Student: What is the target?

Tutor: It is a halobacterial output domain-containing protein from Halopelagius, possibly just one domain of it. Our binder is a nanobody.

Student: Here is the target sequence: MESNESPHNRYEVGDEEATVAVVTAVAQEEGRDPLDLPPLYGTIDPDVLEAVARSEVGDEYWVAFSYCGYRVEVKSTGTVTVTP

And the starting nanobody, numbered sequentially rather than by an antibody scheme: QVQLVETGGGLVQTGGSLRLSCKASGRVKRVKYEGWFRQAPGKERDFVAKIFWDGDAATYADSVKGRFTISRDNASNMVYLLMNNLKPEDTAVYYCAANASLGDDYDVQFLKRYWGQGTQVTVSS

Predicted complex (target, then binder):
């Protein structure tokens, strides 16, 4: 393991919308239904989040924010990291 | 933006020492931490060491612990990697990297990693 990040906290946007990927990842970490979480758009603009996640410049660029008490990072590679 | 320039690479015998230097320029007050990575031929770029701008905490890859020391000189915007007891498996291109804030929009931080050009370290037997 070459990174200080926990592997079990790593998720991918994949073919989904970035908003859906983030809410799903946090819901999984909380053990809750995604529909019971607060709306993400109160924290970050969905268009900003999507633009970052669809960038293909490796791990050179990312956004970080707090959501449901977690630190969430979304990288230009599409990797989502959720840290309590 | 932040620019990084590495110096100090070269050829050294097994058991020898080198000190790499990384000069940061540009918007250096935005840097959160700096580190060193290395890439051997045919391999991926691997983490070596990092040091936080706000603290003094340093973290090392297991393969270099006890042999390498990362340090920072705030006045000159320099980060150093002192490499002792070098082994042939340390042969690689060493890259300086810096993670910097591009700014905040309310509670959302925007961050970018910057890379130097790399400096070759070759350890001969």
């Amino acid at each position: 393991m070459e990174s200080n990040e926990s592997p079990h906290n790593r998720y991918e946007v994949g073919d989904e919308e970035a908003t859906v990927a983030v809410v799903t990842a946090v819901a999984q970490e909380e053990g809750r239904d995604p529909l019971d979480l607060p709306p993400l758009y109160g924290t970050i603009d969905p268009d900003v989040l999507e633009a970052v996640a669809r960038s293909e410049v490796g791990d050179e660029y990312w956004v970080a924010f707090s959501y449901c008490g977690y630190r969430v990072e979304v990288k230009s590679t599409g990797t989502v990291t959720v840290t309590p | 933006q932040v620019q990084l320039v590495e110096t100090g690479g070269g050829l050294v015998q097994t058991g020898g020492s080198l000190r790499l230097s990384c000069k940061a320029s540009g918007r250096v007050k935005r840097v959160k931490y700096e580190g060193w990575f290395r890439q051997a031929p045919g391999k991926e770029r691997d983490f070596v060491a990092k040091i936080f701008w706000d603290g003094d905490a340093a973290t090392y890859a297991d393969s270099v612990k006890g042999r390498f020391t990362i340090s920072r000189d705030n006045a000159s915007n320099m980060v150093y990697l002192l490499m002792n007891n070098l082994k042939p498996e340390d042969t690689a291109v060493y890259y300086c990297a810096a993670n910097a804030s591009l700014g905040d929009d309310y509670d959302v931080q925007f961050l970018k990693r910057y890379w130097g050009q790399g400096t070759q370290v070759t350890v001969s037997s």

Where is the site?

Tutor: It covers the target's strand residues Y61 to S66 and R71, helical T43, and loop residues I44 and E60. All structures and binding effects here come from computation, not experiment. The starting design, our first baseline, has no reliably predicted pose.

Student: Would a candidate with T59S in CDR2 and R113K in CDR3 be preferred over the baseline?

Tutor: No, the baseline is predicted to bind better. Both substitutions are conservative, keeping a hydroxyl and a positive charge, but neither design docks convincingly, so contacts offer no explanation.

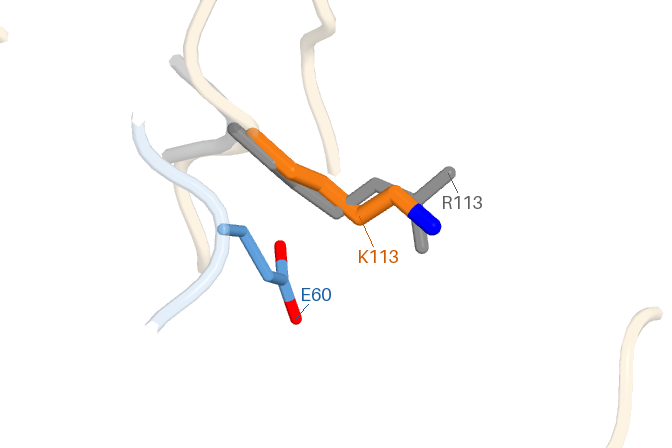
R113K near target E60, with the old binder laid onto the new pose; close-ups show old side chains gray, new ones orange and target residues blue. In every panel, a dashed line is a polar contact in that particular model; the text goes by what most predictions agree on, which may be fewer bonds.

Student: How does T59N with D107Y, L111F and R113L in CDR3 change binding?

Tutor: It erodes predicted binding. The loop trades two charges for greasier side chains and still finds no dependable pose.

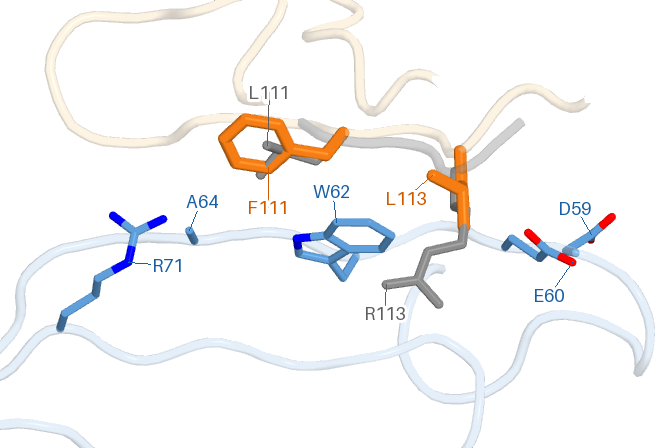
L111F and R113L with target D59, E60, W62, A64 and R71.

Student: What would you anticipate from F110H and R113S?

Tutor: A predicted decline. CDR3 gets a more polar ring and loses a charge, and its placement remains uncertain.

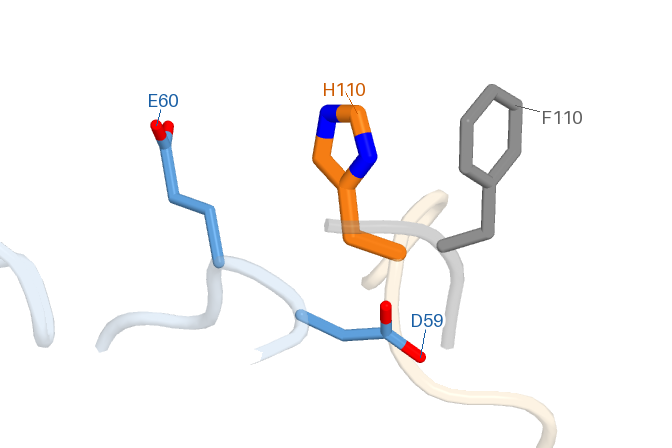
F110H near target D59 and E60, with the old binder laid onto the new pose.

Student: Is the Q109L candidate a stronger binder?

Tutor: No, it is predicted to be weaker. Leucine removes an amide from CDR3, but without a trustworthy pose the cause is unclear.

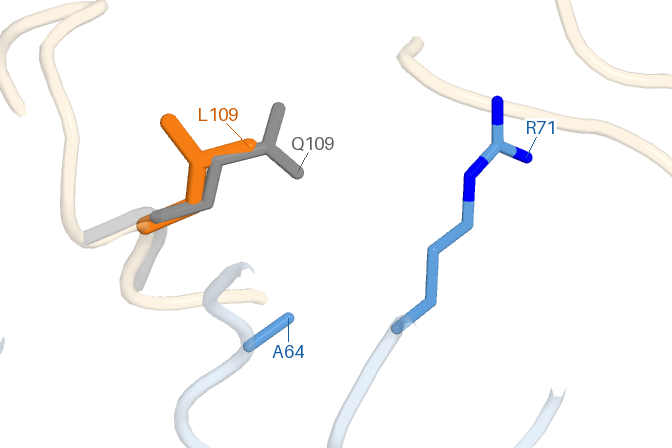
Q109L with target A64 and R71.

Student: Would Q109L plus F110L be preferred?

Tutor: No, the prediction favors the baseline. Also exchanging the neighboring ring for leucine leaves the docking unresolved.

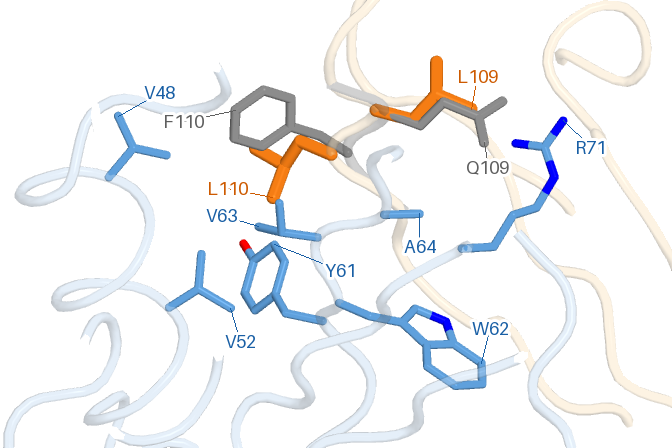
Q109L and F110L with target V48, V52, Y61 to A64 and R71.

Student: What do D107Q and K112R do to binding?

Tutor: They boost it in the prediction and become the baseline. A credible pose emerges, in which binder Q107 grazes target G42, T43, A64 and F65, and binder R112 brushes E60, Y61 and W62. Removing a negative charge may suit this acidic target, though neither substitution is tested alone.

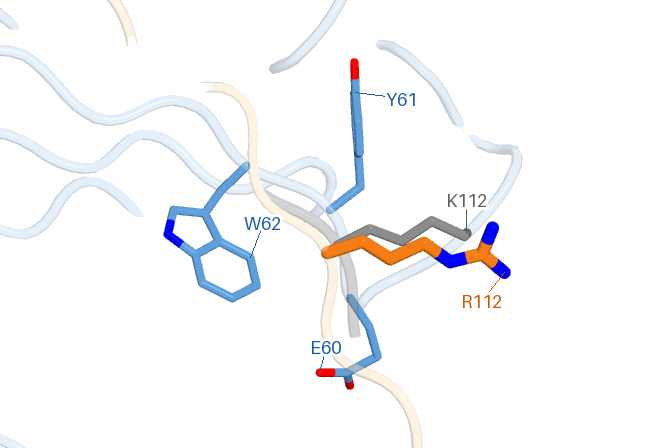
K112R with target E60, Y61 and W62.

Student: What should I expect from Y33S in CDR1 and N99V in CDR3?

Tutor: A predicted improvement, and both carry forward. Binder position 33 loses a faint contact with target E5. V99 rests against target W62 as the asparagine did, and its nonpolar side chain plausibly suits that ring better. Binder F110 also gains contact with target V52, while binder V108 leaves V63. The credit cannot be divided.

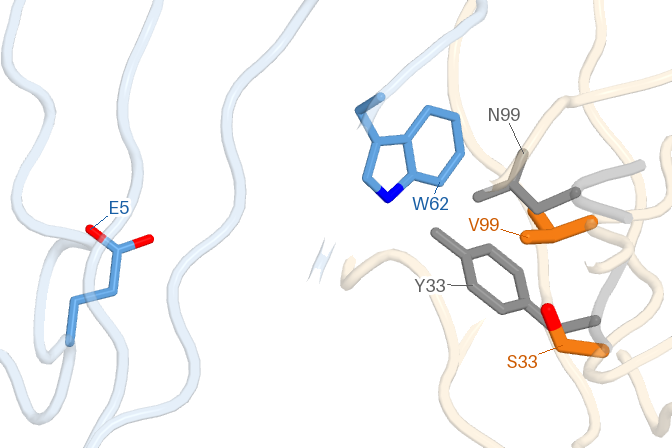
N99V and Y33S with target E5 and W62.

Student: Do F110V, L111F, R112L and R113N make a stronger binder?

Tutor: No, a far weaker one by prediction, with no reliable pose. In the baseline, binder F110 lies against target V48, V52, Y61 and V63. Binder L111 and R113 form backbone hydrogen bonds with W62 and E60 respectively, and both lean on W62. Changing this whole stretch may disturb its strand-like pairing with the target.

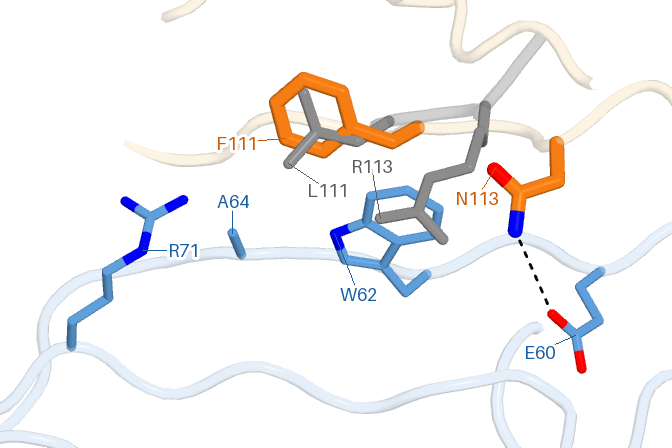
L111F and R113N with target E60, W62, A64 and R71.

Student: Would R112M with R113H be preferred?

Tutor: No, the baseline is expected to bind far better, and the candidate loses its defined pose. Binder R112 only skims the target, and R113 sits near the like charge of target K75, so both might look dispensable. But R113 also covers W62, and both lie by acidic E60, so their length or charge may matter.

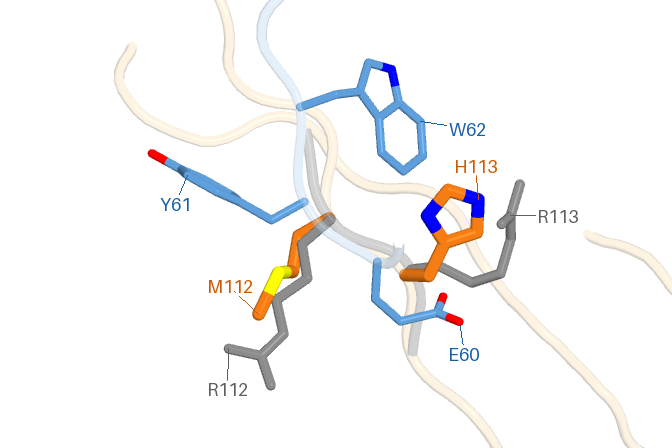
R113H and R112M near target E60, Y61 and W62, with the variant laid onto the earlier design's pose.

Student: How do V99F, L102Y, L111W and R113M affect binding?

Tutor: They sharply erode predicted binding, leaving no convincing pose. In the baseline, CDR3's L102 meets target Y61, and the other three meet W62. Adding large rings around these aromatics may crowd the interface, though the lost arginine could also be responsible.

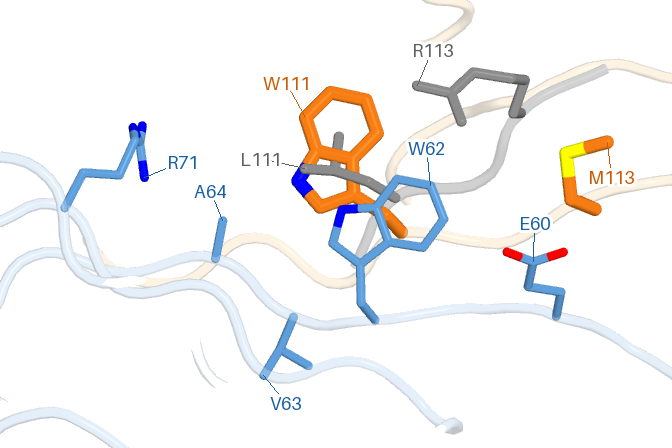
L111W and R113M with target E60, W62, V63, A64 and R71.

Student: What would you anticipate from G55D in CDR2 with Q109K?

Tutor: A decline in predicted binding. Binder position 55 has no lasting target contact either way. K109 keeps glutamine's backbone hydrogen bond to target A64, and binder V108 regains V63, so the contacts do not explain the drop.

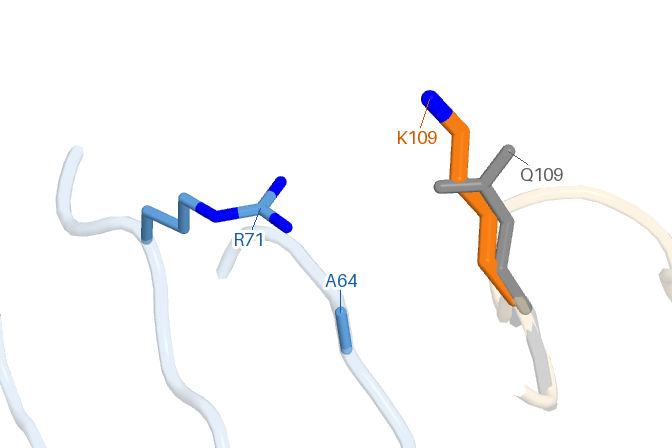
Q109K with target A64 and R71.

Student: Is Q109K alone stronger?

Tutor: No, it too is predicted to be weaker, so lysine is costly by itself. The A64 bond persists, and binder V108 gains V63 while F110 loses V52. Glutamine's neutral, polar side chain may suit the surroundings of target R71 better, but that is an inference.

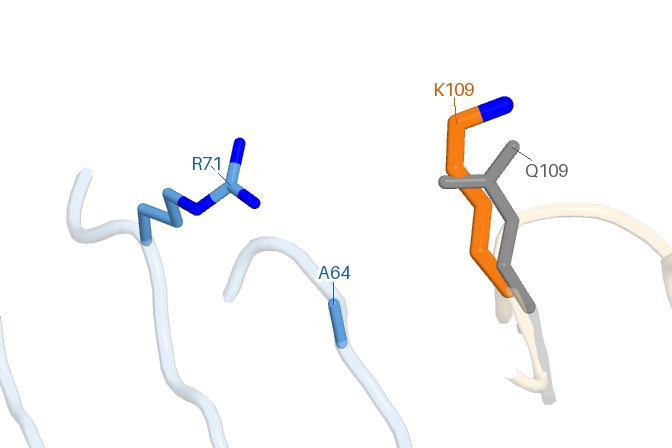
Q109K with target A64 and R71.

Student: Would G103N in CDR3 be preferred?

Tutor: Yes, it is predicted to bind better and becomes the baseline. Neither residue touches the target consistently. Replacing flexible glycine might steady the loop, but the contacts give no answer.

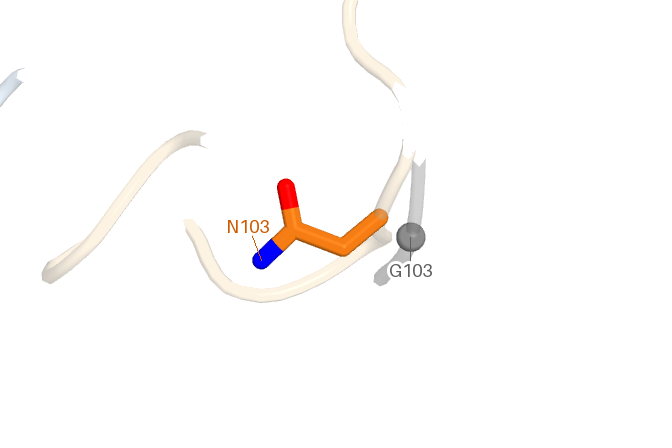
G103N, with no target residue close enough to be drawn.

Student: What do V99I, Q109P, L111F and R112S do?

Tutor: They greatly erode modelled binding. Binder I99 still meets target W62, P109 and F111 keep their backbone bonds and add packing on A64, and S112 hydrogen-bonds to E60's backbone. More contacts need not mean a better fit. Proline may strain the pairing, or the lost charge may matter, but no cause is isolated.

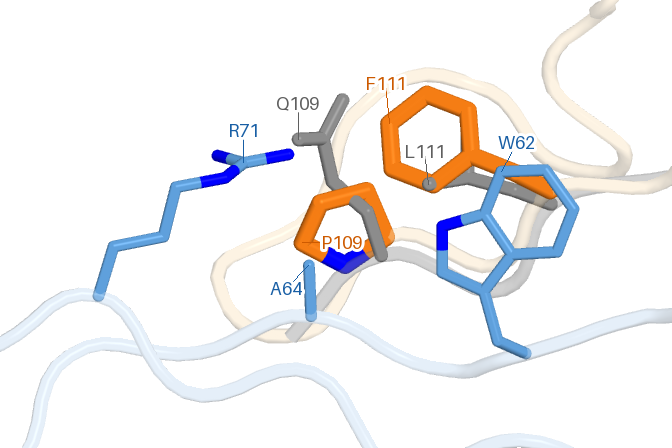
L111F and Q109P with target W62, A64 and R71.

Student: What should I expect from S33A, L102I, F110V and L111I?

Tutor: A steep predicted decline. Binder position 33 stays clear of the target. I102 hardly reaches target Y61, and V110 keeps Y61 but gives up V48, V52 and V63. I111 retains its W62 contacts, while binder R113 slips off that ring. Together these suggest looser packing around the target's aromatics.

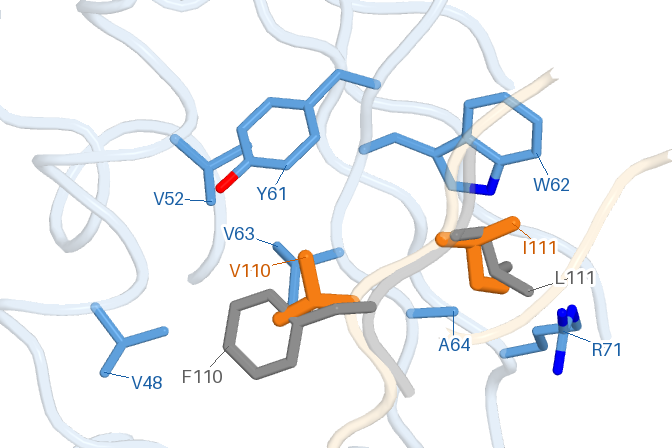
L111I and F110V with target V48, V52, Y61 to A64 and R71.

Student: Do S33D, S101Q, Y106P and F110V give a stronger binder?

Tutor: Yes, stronger in the prediction, and all four join the baseline. Binder positions 33, 101 and 106 make no persistent target contact before or after, and V110 again keeps only Y61. Phenylalanine's wider reach is therefore dispensable in this setting, though valine itself need not be helping. The contacts do not explain the gain; proline might help shape CDR3.

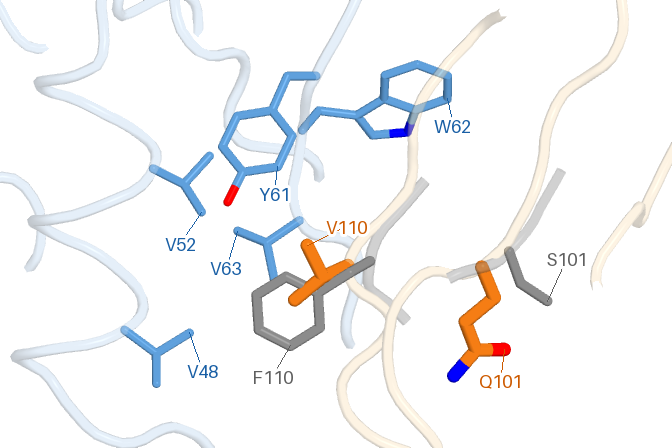
F110V and S101Q with target V48, V52, Y61, W62 and V63.

Student: Would V110G with R113L be preferred?

Tutor: No, the baseline is predicted to bind far better, and the pose becomes unreliable. Glycine removes the side chain against target Y61 and makes the backbone more flexible. Leucine replaces the arginine that covers W62 beside E60. Either could unsettle the pairing.

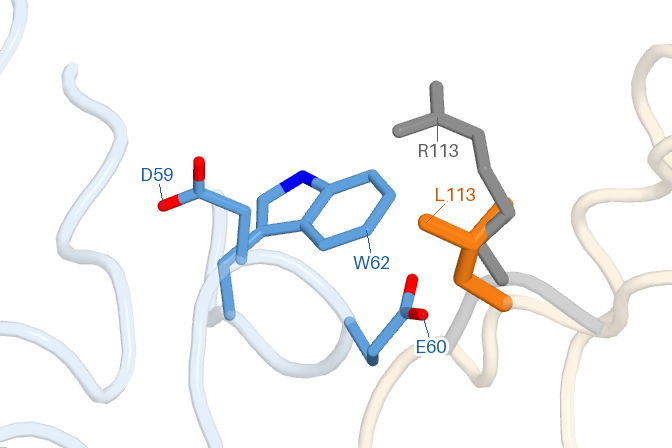
R113L near target D59, E60 and W62, with the variant laid onto the earlier design's pose.

Student: Which design is best overall?

Tutor: The one carrying Y33D, N99V, S101Q, G103N, Y106P, D107Q, F110V and K112R relative to the start. It is predicted to bind far better than the starting design, with moderate confidence in its interface.

Its sequence is: QVQLVETGGGLVQTGGSLRLSCKASGRVKRVKDEGWFRQAPGKERDFVAKIFWDGDAATYADSVKGRFTISRDNASNMVYLLMNNLKPEDTAVYYCAAVAQLNDDPQVQVLRRYWGQGTQVTVSS

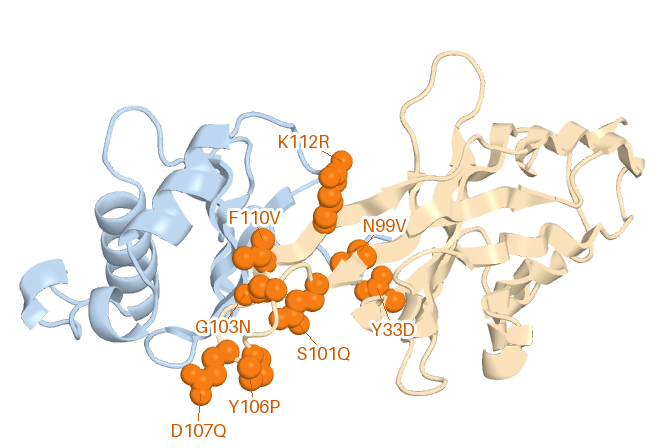
The final complex, with the target pale blue, the binder pale orange and side chains that differ from the start as orange spheres.

Student: So what does this target want from a binder?

Tutor: The predictions favor a CDR3 that runs along the target's strand, with backbone hydrogen bonds from binder Q109 to A64, L111 to W62 and R113 to E60. Moderately sized nonpolar side chains fill in around it: binder V99 and L111 on W62, L102 and V110 on Y61, and V108 on I44. The long side chain of binder R113 also covers W62, and framework W115 rests against E60.

They favor keeping neutral glutamine at 109 and arginines at 112 and 113, and avoiding lysine at 109. Larger rings at 99, 102 or 111, glycine at 110 and replacements for either arginine appear only in losing combinations, so those warnings are less specific. Loop positions away from the target deserve attention too, since asparagine at 103 improves predicted binding without a steady contact.